User: What surface of the target, a hydrogenase maturation protease from a Gammaproteobacteria bacterium, does this minibinder cover?

Target: MKTDRSPLLVMGYGNPARGDDGLAPAFIERLRHLNLAGVETRVEYQLCVEYALELGNYERVVFVDASLETTPPFRHALLGPDAARHLDTHGLSPGALIFLAETLFGGVPSASLLAIRGYQFQPFVESLCPAAEKNLSLALEYFVGWIGKQYPRDALAGGV

Starting binder: MEKILEKMSQEELKEVFKEAMREAAKEREKVKETGDPETIEILAAYREFMQAAFTVLVKTANQ

Predicted structure:
């Protein structure tokens, strides 16, 4: 086990050129601009199996994606190992990635999924629809507050 | 592929899976740097193998 683990990784995945599938990249961009101490961000096109190698480097991981199925504006839920739907037309699921981390390496961070409701996923559209933009703003406001609950002394302190 | 993987012990399957992950991670970094078509094909092959291994792991985890 690493003795110098980072507190929080926020991993967003989605394709900015597919309309509202750009929600997670946009979320990460806005979150990154806040420069919150102890919060590492990553944006990827999709989740890949080999990411399981590094999840143990973090105490907590939050996956961020766009969803057609979640109740607007967003849903934030704890995420456990879930092999039932390990692959789909969009790639590896975050539950499957947690299953792999646990199964192959014996330990996982505390994990959750922030699913932001999207509406239009047409390819070659590089913008969010207005309803998705509103959901994004609400999700970010919520998430900053959620960080404050997890890290009450440091979340928004702006400490040096 | 899955039938061959199903004959492995769980420990052996996990070790080959981990090896494939490490190699895929290396190939992914090369793809980011160069976009070399041969490297893209190698990465795809590792991912195809890992998909089959994942399927077998899921079967044995659920018994």

Model: It covers a mostly hydrophobic, helical patch formed by target V49, L53, F99, L100, L104 and F105, with acidic E44 and E50 at one edge. The binder lays its second and third helices across it. All structures and binding outcomes here are computed, with no affinity measurements behind them.

User: What do the swaps K18->R and F54->Y do to the starting binder?

Model: They are predicted to boost binding, and this design becomes the baseline. Like the lysine, binder R18 lies against target L104 and F105 and hydrogen-bonds to the L104 backbone. Binder Y54 keeps the phenylalanine's contacts with target F99 and L100, leaves A96, and reaches the loop at A84, H86 and L87, hydrogen-bonding to the A84 backbone. The added hydroxyl plausibly helps, though the swaps share the credit.

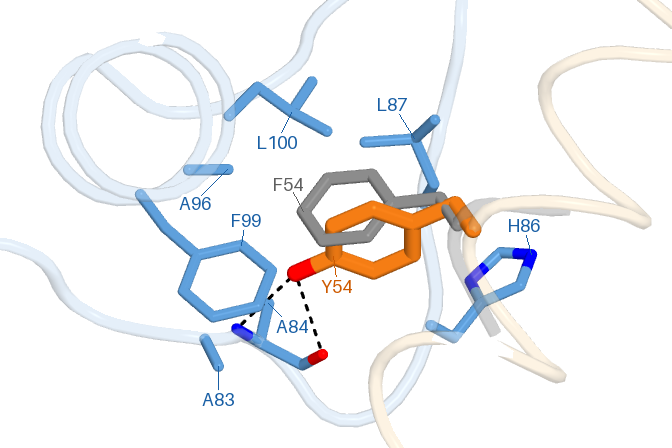
Binder F54->Y near target A84, H86, F99 and L100, with the old side chain gray, the new one orange and target residues blue. Throughout, dashed lines are the polar contacts of just the one model drawn; only those that persist from model to model count as bonds in the text.

User: And M50->R, Y54->M and V58->Y?

Model: This is a far poorer predicted binder, so the baseline stays. There is no reliable pose from which to read new contacts. In the baseline, binder M50 touches target V49, Y54 bonds to the loop, and V58 meets target A83 and F99. Burying a charge, losing the hydroxyl or crowding in a ring could each be responsible.

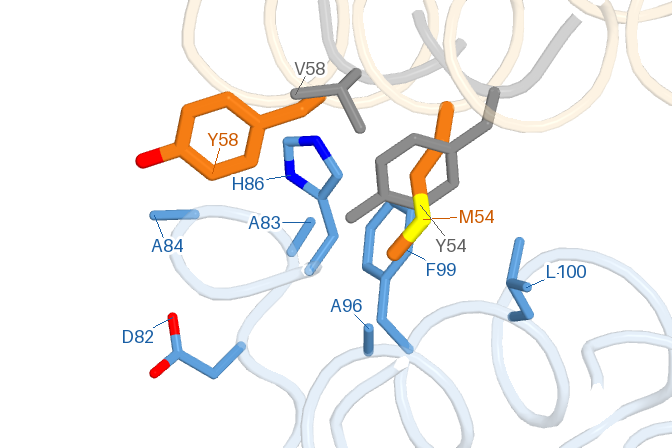
Binder Y54->M and V58->Y beside target A83, H86, F99 and L100.

User: What about R18->G with L57->M?

Model: The design is predicted to bind more weakly and is dropped. Binder G18 loses the arginine's hydrogen bond and its contacts with target L104 and F105. Binder M57 keeps target T103 and adds L104. The glycine is the likelier cause, since it removes a side chain and tends to destabilize helices.

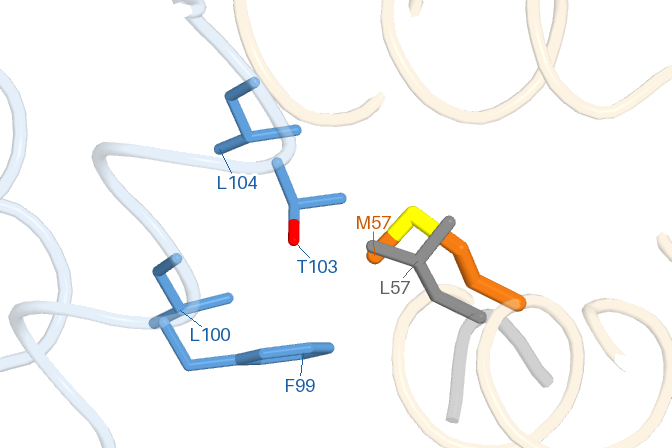
Binder L57->M near target T103 and L104.

User: How do F17->A, M21->F and R47->E fare?

Model: They are predicted to diminish binding greatly, and none is kept. Binder A17 still touches target L104 but no longer reaches L100, which binder F21 adds to the methionine's contacts. Binder E47 replaces a salt bridge to target E50 with a like charge, and binder Y54 loses its loop hydrogen bond. Repulsion and the missing ring at 17 are both plausible costs.

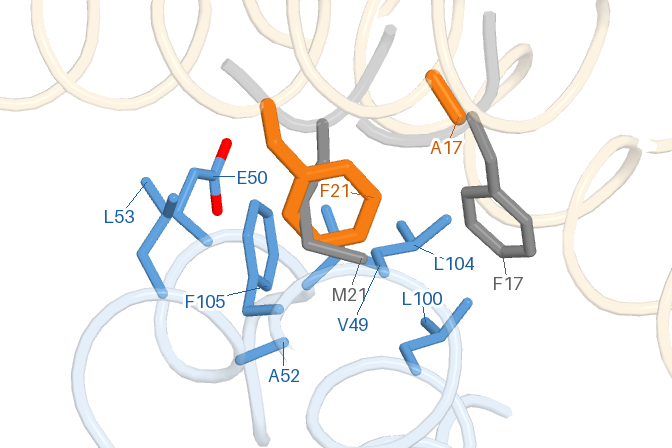
Binder M21->F and F17->A among target V49, L53, L100, L104 and F105.

User: What happens with M21->I, E38->K and M50->T?

Model: The result is a better predicted binder and the new baseline. Binder I21 keeps target V49, E50 and F105 while giving up A52, L53 and L104. Binder T50 touches target V49 as the methionine does, and position 38 has no lasting contact either way. Compact, branched side chains may fit well around target V49, but the contacts alone do not explain the gain.

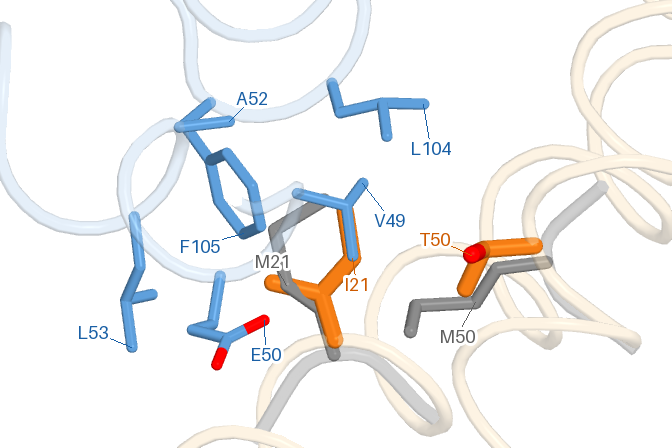
Binder M21->I and M50->T around target V49, E50 and F105.

User: And R47->A with L57->F?

Model: This design is predicted to bind much more weakly, so the baseline holds. Binder A47 loses the arginine's contact with target C48 and its salt bridge to E50. Binder F57 adds target T103 to F99, but binder V58 comes away from F99 and Y54 from target H86. Both designs that remove R47 do badly, suggesting its charge matters, although neither isolates it.

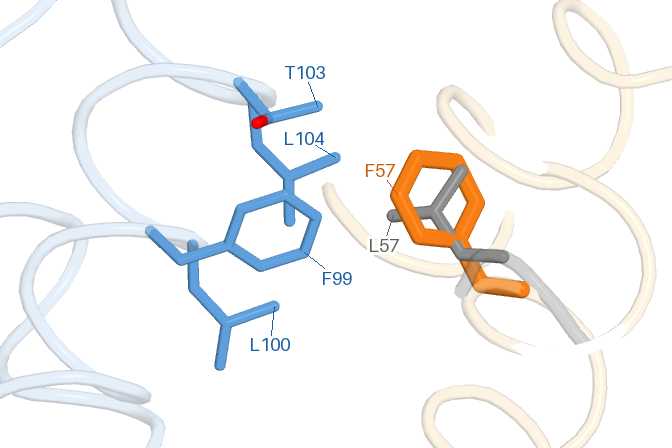
Binder L57->F beside target F99 and T103.

User: What comes of R18->D and R28->K?

Model: A far poorer predicted binder, which is discarded. The prediction settles on no dependable pose, so the new contacts are unknown. In the baseline, binder R18 bonds to the target L104 backbone and R28 pairs with target E50. Lysine preserves the charge at 28, so suspicion falls more on the short, acidic aspartate, which is ill suited to replacing that bond.

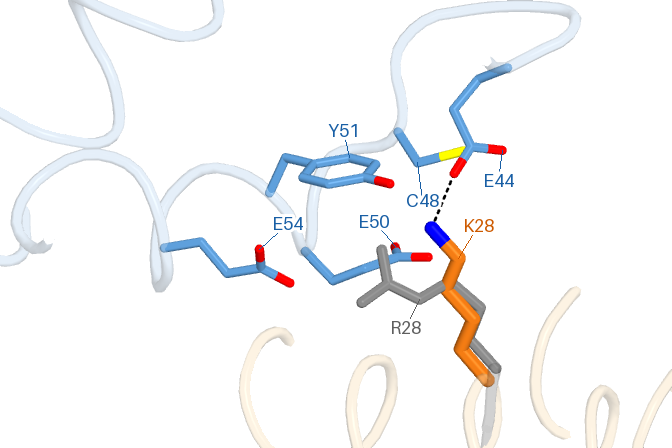
Binder R28->K near target E44, E50 and Y51.

User: How about A24->Q and L43->I?

Model: Together they are predicted to diminish binding, and the baseline is unchanged. Binder Q24 keeps the alanine's contact with target E50 and adds a hydrogen bond to it, while binder I43 loses the leucine's faint touch on the same residue. The contacts do not explain the decline, and an extra hydrogen bond evidently guarantees nothing.

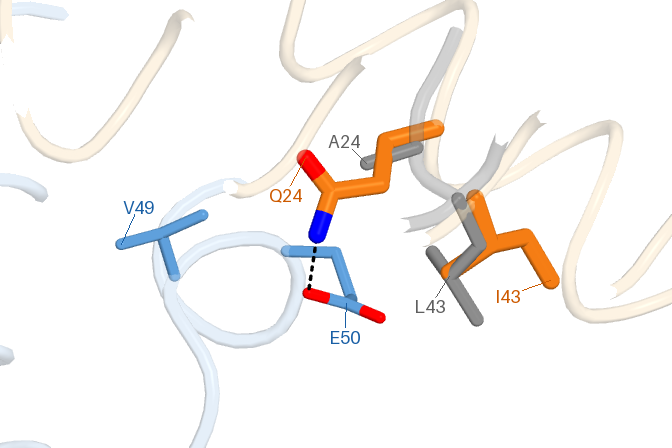
Binder A24->Q and L43->I near target V49 and E50.

User: What do R22->K and A25->Y do?

Model: They give a poorer predicted binder and are not carried forward. Binder R22 rests on target L53, whereas K22 only grazes L53 and F105. Binder A25 just brushes target E50 and L53, while Y25 presses on both and hydrogen-bonds to target E54. The looser contact at 22 or the bulk at 25 may outweigh that bond.

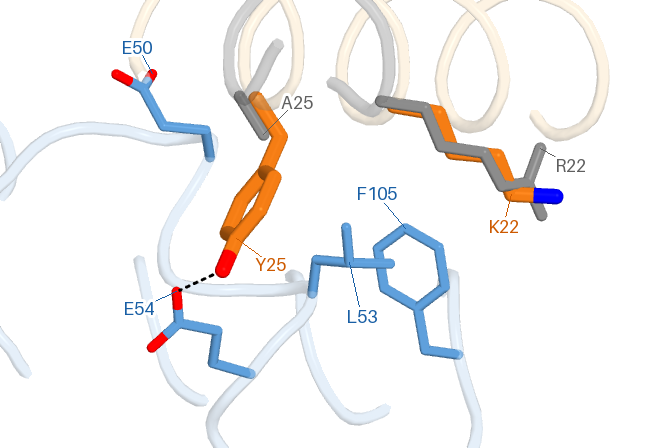
Binder A25->Y and R22->K beside target E50, L53, E54 and F105.

User: And I4->E with A61->K?

Model: This design is predicted to bind more tightly and becomes the baseline. Binder K61 reaches target F99, which the alanine does not hold in the preceding baseline, and binder Q51 gains target H86. Lysine's long carbon chain can lie against a ring while its charge stays in water. Position 4 has no steady target contact before or after, though E4 could contribute indirectly.

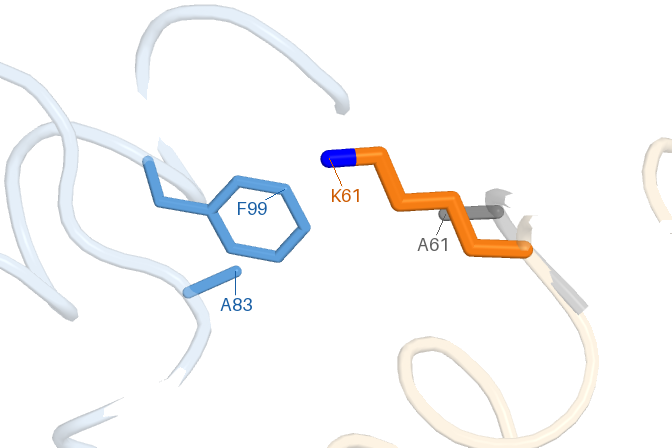
Binder A61->K near target A83 and F99.

User: What about A25->V and Q51->M?

Model: The pair is predicted to diminish binding and is set aside. Binder V25 sits more firmly than alanine on target E50 and L53, and M51 trades target H86 for V49. Meanwhile, binder R28 loses its salt bridge to target E50, and Y54 loses its side-chain fit against target A83. The added hydrophobic contacts seem to unsettle their neighbors.

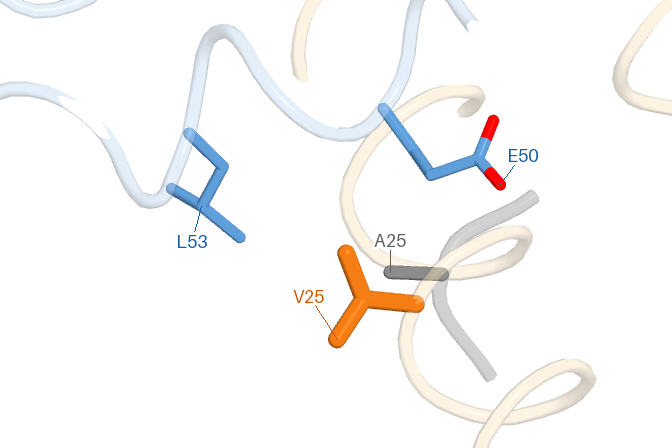
Binder A25->V beside target E50 and L53.

User: How do R28->S and K59->A compare with the baseline?

Model: Predicted binding is about the same, and the baseline stays. Binder R28 forms salt bridges with target E44 and E50 and touches Y51, but also sits near the like-charged target R42. Binder S28 simply touches and hydrogen-bonds to target E50, so relief from repulsion may offset the lost bridges. Neither residue at binder position 59 holds a target contact.

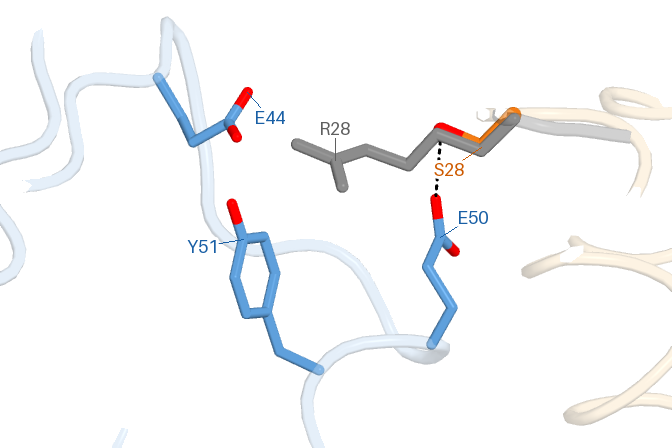
Binder R28->S near target E44, E50 and Y51.

User: And K14->Q, R28->S and Q51->M together?

Model: That design is a poorer predicted binder and is dropped. Binder Q14 touches target L104 as the lysine does, and S28 meets target E50, this time without a hydrogen bond. Binder M51 moves from target H86 to L87 and L92, while Y54 slips off target A83 and H86 toward L87. Since S28 seems tolerated in the previous design, the other swaps are likelier causes.

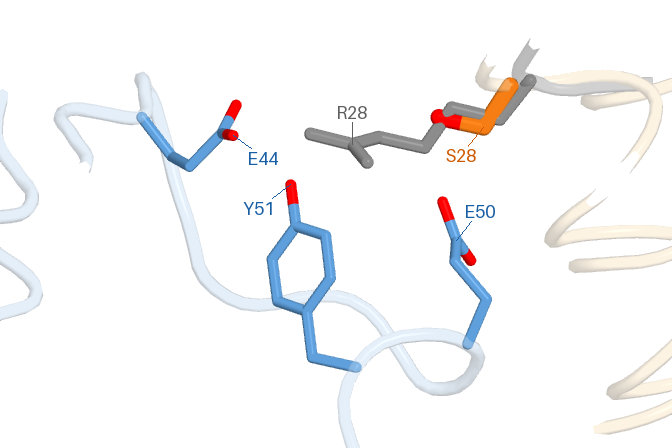
Binder R28->S shown with target E44, E50 and Y51.

User: What happens when A25->V is paired with K59->A?

Model: It is predicted to bind more weakly, leaving the baseline in place. Binder V25 again leans on target E50 and L53, and position 59 remains out of contact. Once more, binder R28 loses its bridge to target E50 and Y54 loses its fit against target A83. That recurrence points to the valine, and with the tyrosine result it suggests little room at 25.

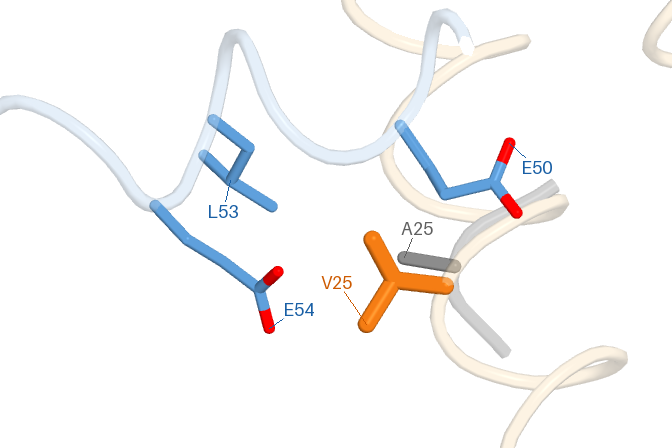
Binder A25->V near target E50, L53 and E54.

User: What about A20->T with K59->A?

Model: These swaps are predicted to diminish binding sharply and are not kept. Neither position has a steady target contact before or after. Yet binder Y54 loses its hydrogen bond to the target loop, made at A83 in this baseline, and binder Q51 shifts from target H86 to L87. Since A59 also appears in a neutral design, the branched threonine is the stronger suspect, perhaps by disturbing how the binder's helices fit together.

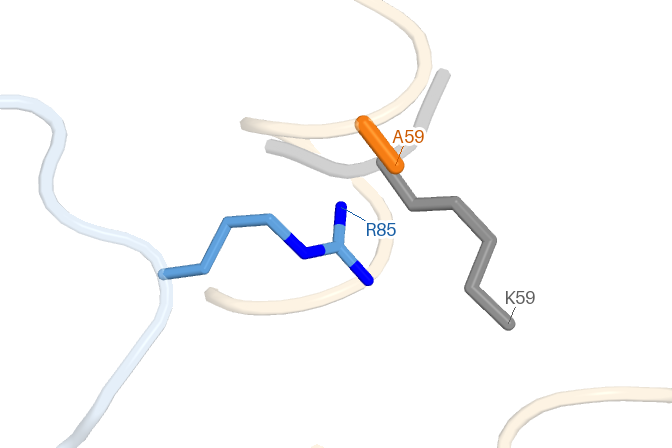
Binder K59->A near target R85.

User: And K14->E with Q51->M?

Model: The design is predicted to bind far more weakly, so the baseline stands. Binder E14 still touches target L104, M51 exchanges target H86 for L92, and binder V58 moves from target F99 to A83. Target L104 lies near a helix's C-terminal end, where a negative charge may be unwelcome. Every design with M51 fares worse, but none tests it alone.

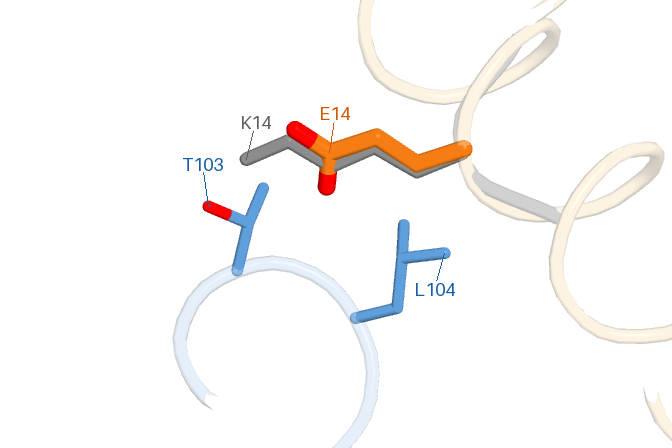
Binder K14->E beside target T103 and L104.

User: Which design is best overall?

Model: The current baseline, a far better predicted binder than the start, with a confidently modelled interface. It carries I4->E, K18->R, M21->I, E38->K, M50->T, F54->Y and A61->K.

Final binder: MEKELEKMSQEELKEVFREAIREAAKEREKVKETGDPKTIEILAAYREFTQAAYTVLVKTKNQ

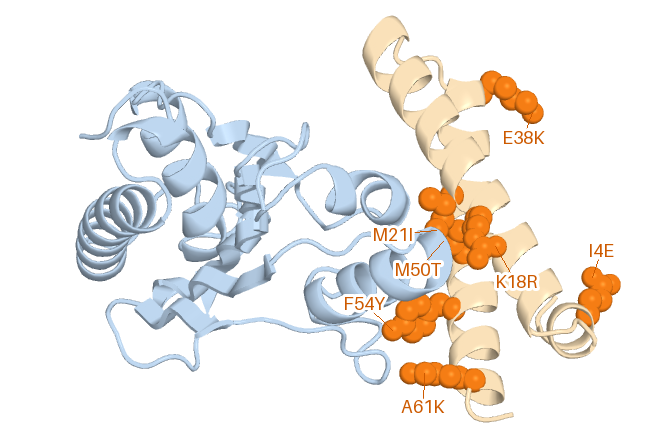
The final complex, with the target pale blue, the binder pale orange and side chains that differ from the start as orange spheres.

User: So what does this target want from a binder?

Model: The predictions favor a snug cover for the hydrophobic patch: binder F17 on target L100 and L104, compact I21 and T50 at target V49, and binder L57, V58 and K61 around target F99. Binder Y54 suits the patch's border, with its ring on target F99 and L100 and a hydrogen bond to the loop backbone.

Around that core, they favor long, positive side chains, with binder K14 and R18 at target L104 and binder R47 paired with target E50. Binder position 28 appears to accept serine as well as arginine.

They disfavor designs with acids at binder positions 14, 18 or 47, glycine at 18, methionine at 51, or larger residues in place of the alanines at 20, 24 and 25. Because the swaps come in groups, each of these preferences is an inference.